# Designing an antibody against a PCP reductase family protein

The target is a PCP reductase family protein from an Omnitrophica bacterium: MTDSPKVNADFPWDSDAAAKFQEMLRRMPVFARPMAERPVARKAEQLAVAGGQSAVSVRYLIDAFFEVTPFGFHGPMMTDMEAVGLDYRSFGHPRDYTRG

The starting antibody Fv, with heavy (H:) and light (L:) chains each numbered sequentially: VH: QVQLVQSGAEVKKPGSSVKVSCKASGGIFRSRIFSWVRQAPGQGLEWMGGIIVILDITNYAQKFQGRVTITADESTSTAYMELSSLRSEDTAVYYCARLRFDKGFTLYFDVWGQGTMVTVSS VL: QSVLTQPPSVSGAPGQRVTISCTGGNSNIGGDTRIHWYQQLPGAAPKLLIYGNNNRPSGVPDRFSGSQSGTSASLAITGLQADDEADYYCQSDPISPDSDFFGGGTQLTVL

A model of the two together, with the target as the first chain:
Amino acid sequence: MTDSPKVNADFPWDSDAAAKFQEMLRRMPVFARPMAERPVARKAEQLAVAGGQSAVSVRYLIDAFFEVTPFGFHGPMMTDMEAVGLDYRSFGHPRDYTRG
Amino acid sequence: QVQLVQSGAEVKKPGSSVKVSCKASGGIFRSRIFSWVRQAPGQGLEWMGGIIVILDITNYAQKFQGRVTITADESTSTAYMELSSLRSEDTAVYYCARLRFDKGFTLYFDVWGQGTMVTVSS
Amino acid sequence: QSVLTQPPSVSGAPGQRVTISCTGGNSNIGGDTRIHWYQQLPGAAPKLLIYGNNNRPSGVPDRFSGSQSGTSASLAITGLQADDEADYYCQSDPISPDSDFFGGGTQLTVL
């Protein structure tokens, strides 16, 4: 069982958020996946709980990626988000080309 | 531009360890991704592992898991690779390389060190 | 352990065109594979030749070119010169912890 993005098996994810997270992870080379797999999943669950939610939605997945990913890697991250259909702009994240 | 300068050649006995250094100049070290690649005589390139310096995240090829340790020292802009329990089969040239993102998170090796010959013989 | 297959050797005469194939490259999502190429001259470290299928870094002559279709890529060298005699490696991202970044390499001989 290697496709699940969750590190906390008890906290649910919306099916579209889970699918998009899996798509992001598949686009990452095996070398780079530790940057995202556990840290992003944990942060997304924390943000959803802090927001009073019972599941991780796409919004919290996106916010978690931006919070966890070092600023210098935001360019590559946003490129992959666009490819998988994570609409980060609609959740208040402008693309900043000067940083990466 | 960015240059990678590696430590000198080493001759080692079986069962010992070797630590190869890779000093980066001409760039921002902490935001870098570095890898180690080896090449046995007459053979192809073999990826050993790498480090994402700013996150201190390492990843190792399965073949080397448990024998390789990759570290970085930001104060000296130097990456290190230590390979333990050396065998004659570990005789190779060891290269460090800087990795760069191509499209999204896909990676390529844009700058290579000059290589460090490690000979393991009794 | 490499998922990328290259012919072990190719040859050509000065002035000719040669191609080096690289098959079985990875795609993490059903899009195009990103293939990179390295030249290793005798006794030297590898040097980046082509990145992202078809981009030449500064200093690489335009007689070197790359192309890609699906999980297959080619490096083309036109106007072949004696000092192109080298080993050439293709590279993609590994698809599993057991996979290597690099193809097995192709020895180019200039006759």
């Amino acid at each position: 069982m290697t496709d699940s993005p969750k590190v906390n098996a008890d906290f649910p994810w919306d099916s579209d958020a889970a699918a998009k997270f899996q798509e992001m992870l598949r686009r990452m080379p095996v070398f780079a996946r530790p940057m995202a797999e556990r840290p992003v999943a944990r942060k997304a669950e924390q943000l959803a709980v802090a927001g009073g939610q019972s599941a991780v939605s796409v919004r919290y997945l996106i916010d978690a990626f931006f919070e966890v990913t070092p600023f210098g890697f935001h360019g590559p991250m946003m490129t992959d988000m666009e490819a998988v259909g994570l609409d980060y702009r609609s959740f208040g994240h402008p693309r900043d080309y000067t940083r990466g | 531009q960015v240059q990678l300068v590696q430590s000198g050649a080493e001759v080692k006995k079986p069962g010992s360890s070797v630590k190869v250094s890779c000093k980066a100049s001409g760039g921002i070290f902490r935001s870098r991704i570095f890898s180690w690649v080896r090449q046995a005589p007459g053979q192809g390139l073999e990826w050993m592992g790498g480090i994402i310096v700013i996150l201190d995240i390492t990843n190792y090829a399965q073949k080397f898991q448990g024998r390789v340790t990759i570290t970085a020292d930001e104060s000296t802009s130097t990456a290190y690779m230590e390979l333990s329990s050396l065998r004659s089969e570990d005789t190779a040239v060891y290269y460090c390389a800087r990795l760069r993102f191509d499209k999204g998170f896909t990676l390529y090796f844009d700058v290579w060190g000059q290589g460090t010959m490690v000979t393991v013989s009794s | 352990q490499s998922v990328l297959t290259q012919p072990p050797s190719v040859s050509g005469a000065p002035g000719q065109r040669v191609t080096i194939s690289c098959t079985g490259g990875n795609s993490n999502i059903g899009g195009d594979t990103r293939i990179h190429w390295y030249q290793q001259l005798p006794g030297a470290a590898p040097k980046l030749l082509i990145y992202g299928n078809n981009n030449r870094p500064s200093g690489v002559p335009d007689r070197f070119s790359g192309s890609q279709s699906g999980t297959s890529a080619s490096l083309a060298i036109t106007g072949l010169q004696a000092d192109d005699e080298a080993d050439y490696y293709c590279q993609s991202d590994p698809i599993s912890p057991d996979s290597d970044f690099f193809g097995g390499g192709t020895q180019l001989t200039v006759l």

All structures and binding effects here are computed rather than measured, and could be wrong.

## The heavy-chain loops and their hydrophobic contacts

The first trial, H:F34L/H:L55F/H:L107Q/L:I29V, ranks far worse than the starting design, which remains the baseline. Originally, H:L107 rests against the target's P29 and F31 (target residues carry no prefix), H:L55 against M35 and P70, and L:I29 against R26 and R27, while H:F34 only grazes F31. The variant cannot be placed reliably, so its contacts are unknown. A polar glutamine may suit the nonpolar P29 and F31 poorly, though any of the replacements could contribute.

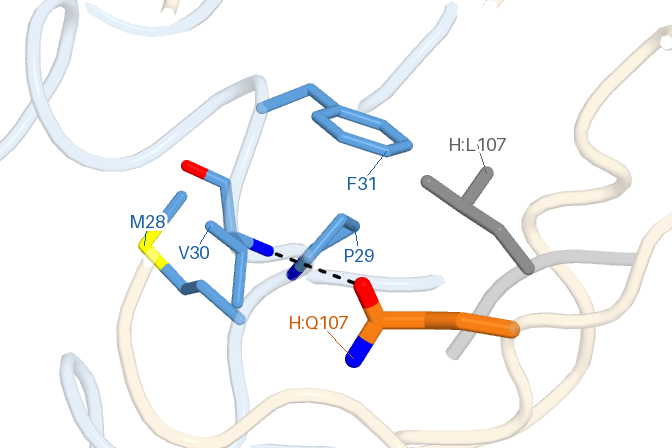
H:L107Q near P29 and F31, with the old side chain in gray, the new one in orange and target residues in blue. Throughout, dashed lines are the polar contacts of just the one model drawn; the text follows the consensus of the predictions, so the two can differ.

H:L55V/H:N59Y/H:K103I/H:F105Y is predicted to weaken binding greatly and yields no dependable structure. In the baseline, H:N59 in CDR-H2 hydrogen-bonds to the backbone of V30 and F31, and H:F105 in CDR-H3 nestles among M28, M35, P76 and M77. H:K103 is peripheral. Tyrosine may be too long to replace the asparagine, and at H:105 it brings a hydroxyl into greasy surroundings.

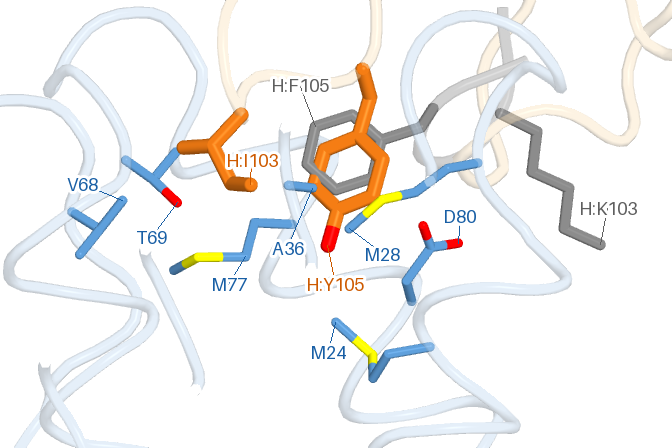
H:F105Y and H:K103I, with target residues including M28, M77 and D80.

For H:I54T/H:L55Y/H:F101L, the predicted effect is strongly negative, and the binding mode is again uncertain. The baseline's H:I54 and H:L55 both cover P70, while H:F101 lies against F73 and P76. Aromatic rings pair well with proline and with each other, so losing this ring, along with making CDR-H2 more polar, is a plausible cost.

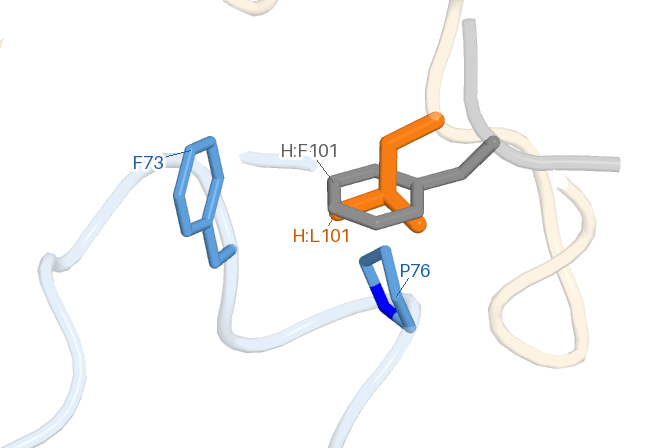
H:F101L beside F73 and P76, with the variant laid onto the baseline's pose.

## The rim around R27 and CDR-L3

H:S31E/H:T106R ranks better and becomes the baseline. In CDR-H1, H:E31 skims F73 just as the serine did. In CDR-H3, the threonine only brushed R27, and the new arginine brings its positive charge close to that residue's own. Like charges normally repel, so these contacts do not explain the improvement.

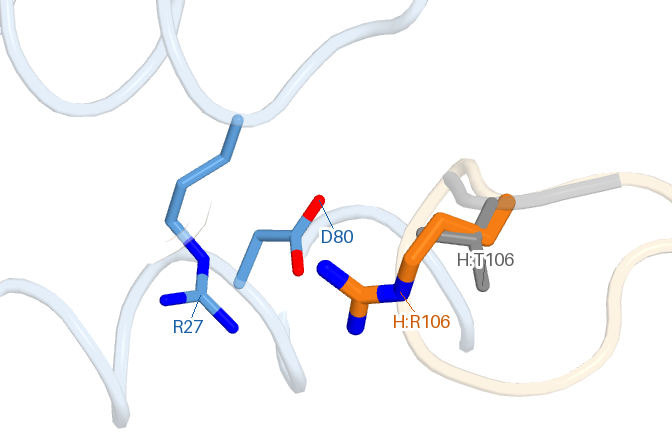
H:T106R with the target's R27 and D80.

L:N54T/L:D93N/L:I95T brings a further predicted gain and is carried forward. L:54 makes no lasting contact either way, and L:N93 leans on P29 as the aspartate did. The visible change is in CDR-L3, where the isoleucine's glancing contact with V30 and R33 gives way to a hydrogen bond from the L:T95 backbone to R33. That bond may help, as may removing a charge beside the nonpolar P29.

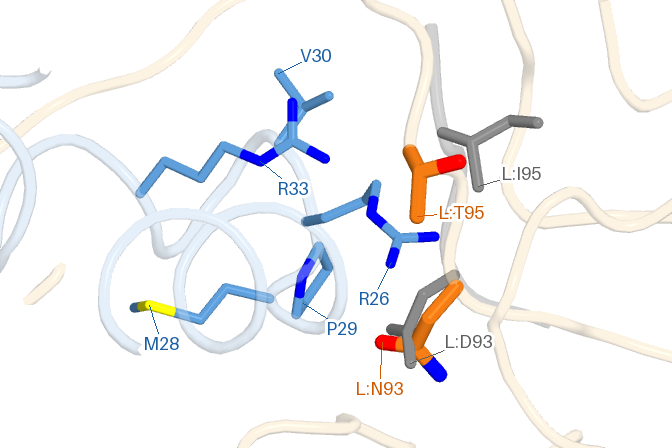
L:I95T and L:D93N near P29, V30 and R33.

H:I28N/H:K103N/L:R34P is computed to be unfavorable and is dropped. Neither H:28 nor L:34 holds a steady contact before or after. H:N103 stays on the fringe of T79 and D80, now also brushing R27, and H:R106 settles against R27. Little here accounts for the loss, although proline could alter the shape of CDR-L1.

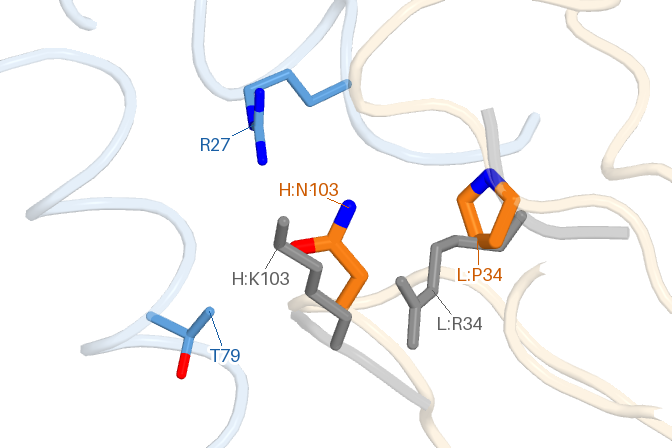
H:K103N and L:R34P, shown with R27 and T79.

With H:F101L/H:F105T/L:D32R/L:S96L comes a large predicted loss, and no trustworthy complex. Both CDR-H3 rings that cover P76 are removed, and threonine is much too small to fill the space of H:F105. The baseline's L:D32 also forms a salt bridge with R27, which an arginine cannot make. These all seem likelier causes than the change at L:S96, which just grazes V30.

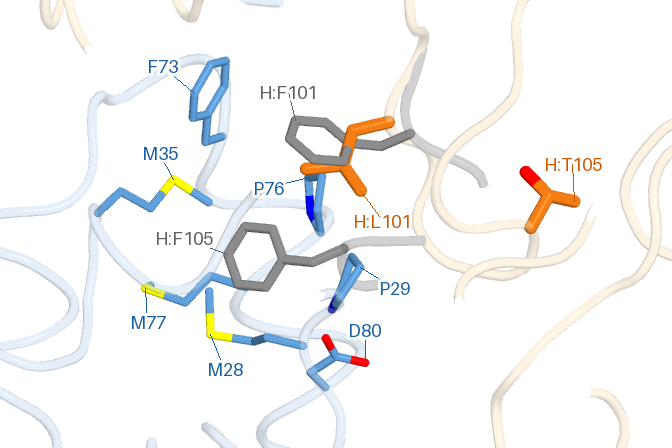
H:F105T and H:F101L near M35, F73, P76 and M77, with the variant overlaid on the baseline's pose.

H:D110A/L:T33N/L:T95Y/L:S96D is predicted to strengthen binding and takes over as the baseline. L:Y95 gives up the threonine's backbone bond to R33, but lies along R27, M28 and P29 and hydrogen-bonds to the R27 backbone. A broad ring with a polar tip suits a stretch offering both nonpolar surface and exposed backbone.

Elsewhere, H:I52 gains contact with M35, H:F105 with A32 and H:R106 with P29. Since H:110 and L:33 have no steady contact and L:96 still only skims V30, the tyrosine is the likeliest contributor, though it is not tested alone.

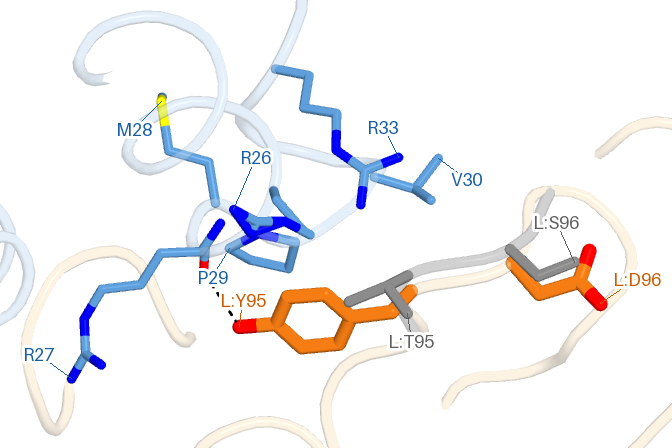
L:T95Y and L:S96D along the target stretch from R26 to V30, with R33.

## CDR-H2 and CDR-L3 on either side of F31

H:I51Q/H:I52L/L:Y95L ranks far below this baseline. H:51 stays marginal to F31, while H:L52 keeps F31 and M35 but loses F73, suggesting that the isoleucine's branching matters. L:L95 still touches R27 and regains the backbone bond to R33, yet loses M28, P29 and the bond to the R27 backbone. Nearby, L:P94 loses its backbone hydrogen bond with V30, and L:D32 no longer rests on R27 and approaches the similarly charged D80. Both chains appear to fit less well.

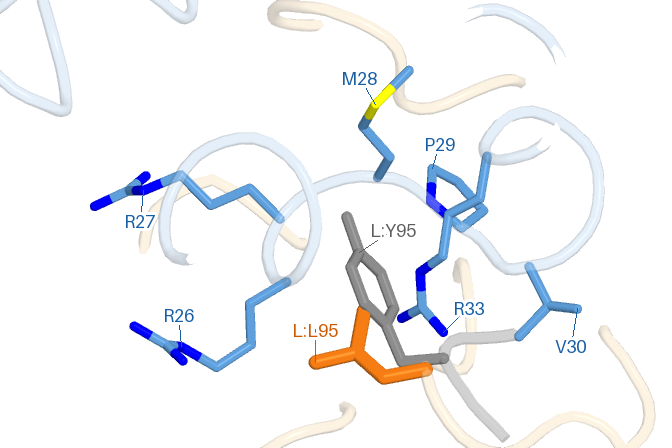
L:Y95L with R27, M28, P29 and R33.

The predicted effect of H:I57F/H:N59M is negative, so the baseline stands. The bulkier H:F57 keeps P34 but loses M35. H:M59 lies against V30 and F31 but cannot reproduce the amide's hydrogen bonds to their backbone. Across the interface, L:Y95 also loses its bond to R27. Extra hydrophobic bulk seems a poor exchange for well-placed polar contacts.

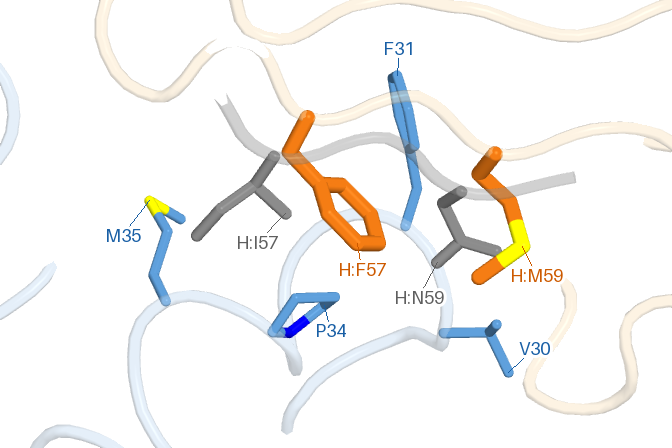
H:N59M and H:I57F beside V30, F31, P34 and M35.

## CDR-H3 and its neighbors, from F73 to D80

H:G104D/H:F105Y/L:P94T is computed to be highly unfavorable, leaving the complex unresolved. H:G104 sits at the edge of P76, T79 and D80, where an aspartate would add bulk and a negative charge near D80. Tyrosine again puts a hydroxyl into the methionine-rich site of H:F105. Replacing L:P94 may also loosen the loop that bonds to the V30 backbone.

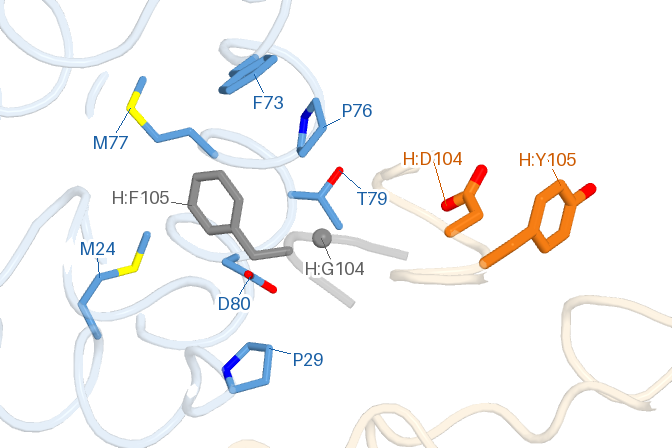
H:F105Y and H:G104D near P76, M77, T79 and D80, with the variant superimposed on the baseline's pose.

H:L55V/H:F101M/L:P94W/L:Y95K also ranks much worse. H:V55 and H:M101 keep their predecessors' partners, and L:W94 preserves the V30 backbone bond while adding contact with P29. L:K95, however, loses the tyrosine's hold on R27 through P29 and places a positive charge near R26. H:R106 loses P29 as H:L107 picks it up, and H:F105 loses A32. The lysine is the clearest suspect, though the smaller heavy-chain residues may also fit less snugly.

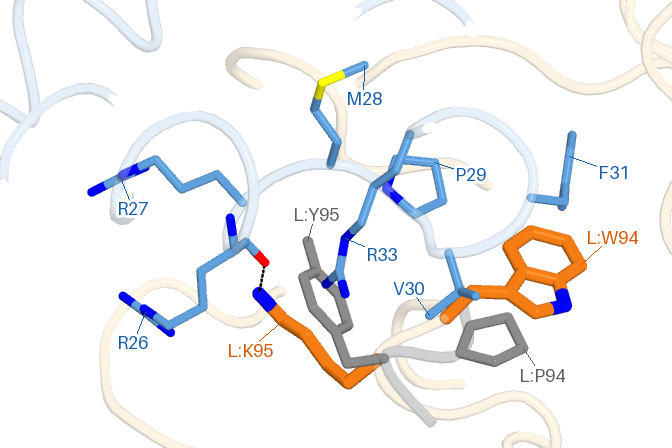
L:Y95K and L:P94W, with target residues including R26, R27, P29 and V30.

A large predicted loss follows H:I52V/H:F101W, for which no reliable placement emerges. In the baseline, H:I52 spans F31, M35 and F73, and H:F101 meets F73 and P76. Valine may leave a gap and tryptophan may crowd its neighbors, so even chemically conservative replacements around F73 look risky.

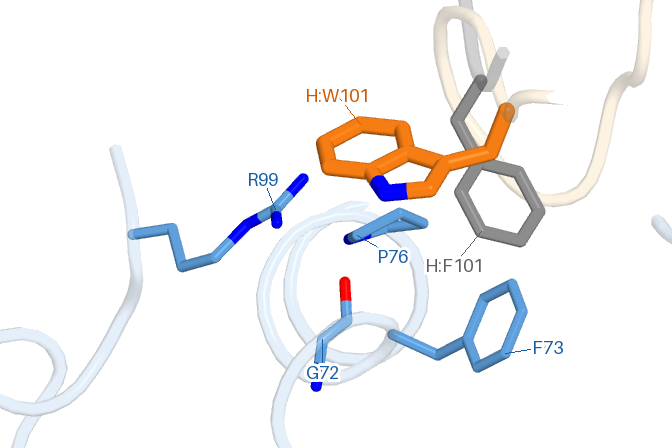
H:F101W with G72, F73, P76 and R99.

H:I33F/H:L99F is likewise predicted to weaken binding sharply, with the new contacts undetermined. H:I33 in CDR-H1 touches both F31 and F73, and H:L99 in CDR-H3 lightly touches F31. The target already supplies aromatic rings here, and there may be no room for more.

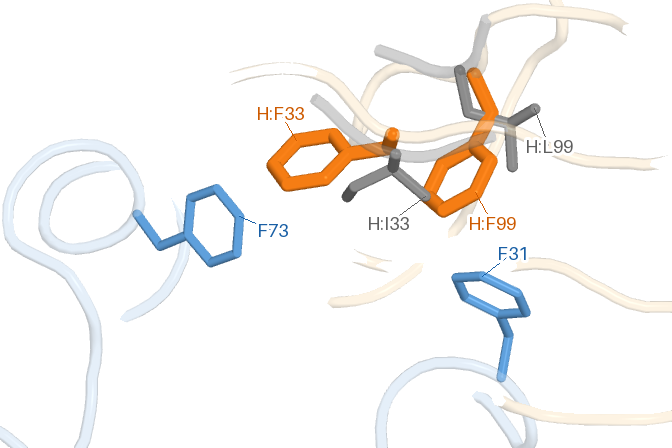
H:I33F and H:L99F beside F31 and F73, with the variant placed in the baseline's pose.

## The edges near R27 and P34

For H:E31L/H:R106N/L:N93D/L:Y95I, the predicted effect is strongly negative. H:31 stays marginal to F73, but the other replacements strip away contacts. In the current baseline, H:R106 bonds to the R27 backbone, lies against P29 and forms a salt bridge with D80, which may offset its closeness to R27's charge. The shorter asparagine holds none of these. L:D93 slips off P29, and L:I95 merely brushes R26, V30 and R33. Losing this network around R27 and P29 probably explains much of the drop.

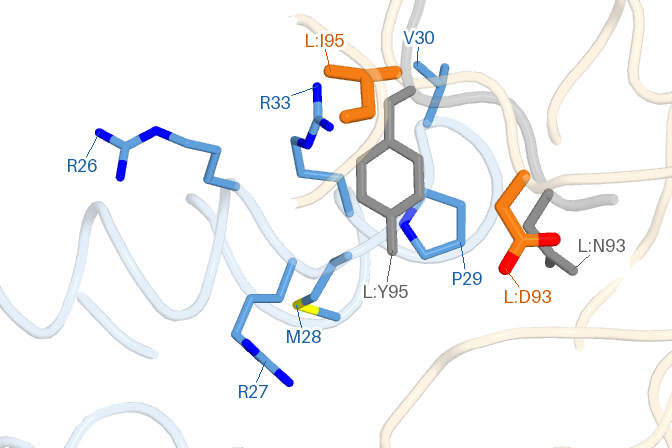
L:Y95I and L:N93D near R26, R27, P29 and V30.

H:I57T/L:D96G ranks worse and is not kept. The smaller, more polar H:T57 retains P34 but loses M35, as phenylalanine did, so isoleucine's shape seems suited to reaching both. L:G96 gains a backbone hydrogen bond with R26, and L:Y95 now touches R26 too. Those additions apparently do not compensate, as H:I52 also loses F31, H:F105 loses A32 and H:R106 loses P29.

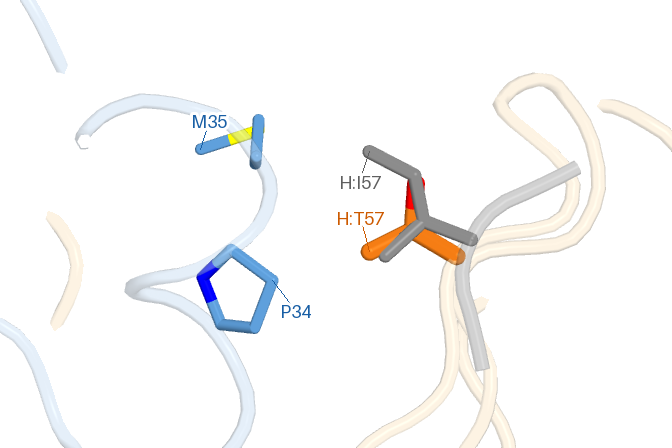
H:I57T next to P34 and M35.

## The whole interface

The best design carries H:S31E/H:T106R/H:D110A/L:T33N/L:N54T/L:D93N/L:I95Y/L:S96D. It ranks far better than the start, and its interface is predicted with confidence.

Its sequence is: VH: QVQLVQSGAEVKKPGSSVKVSCKASGGIFRERIFSWVRQAPGQGLEWMGGIIVILDITNYAQKFQGRVTITADESTSTAYMELSSLRSEDTAVYYCARLRFDKGFRLYFAVWGQGTMVTVSS VL: QSVLTQPPSVSGAPGQRVTISCTGGNSNIGGDNRIHWYQQLPGAAPKLLIYGNTNRPSGVPDRFSGSQSGTSASLAITGLQADDEADYYCQSNPYDPDSDFFGGGTQLTVL

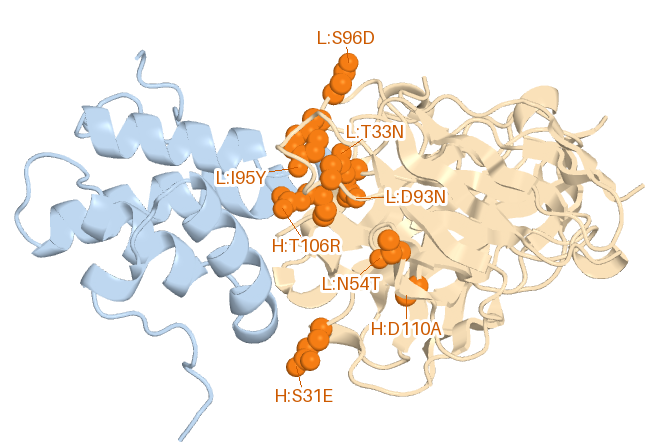
The whole final complex, with the target in pale blue, the binder in pale orange and side chains that differ from the start as orange spheres.

The predictions favor a closely fitted hydrophobic center. F31 is surrounded by H:I33, H:W47, H:I52, H:L107 and L:F101, with the amide of H:N59 bonding to its backbone. Branched aliphatic side chains at H:54, H:55 and H:57 cover P70, M35 and P34. Phenylalanine is favored at H:101, against F73 and P76, and at H:105, among the target's methionines.

At the rim, the favored residues combine surface contact with polar bonds: tyrosine at L:95 along R27 through P29, arginine at H:106 reaching the R27 backbone and D80, and aspartate at L:32 pairing with R27. L:N93 rests on P29, while L:P94 and L:P97 hold V30.

The predictions argue against resizing the central side chains or making them polar, giving up the hydrogen bonds of H:N59 or L:Y95, and putting positive charge at L:32 or L:95 near the target's arginines. Because every trial combines replacements, these preferences are inferred from patterns, and no single residue's contribution is established.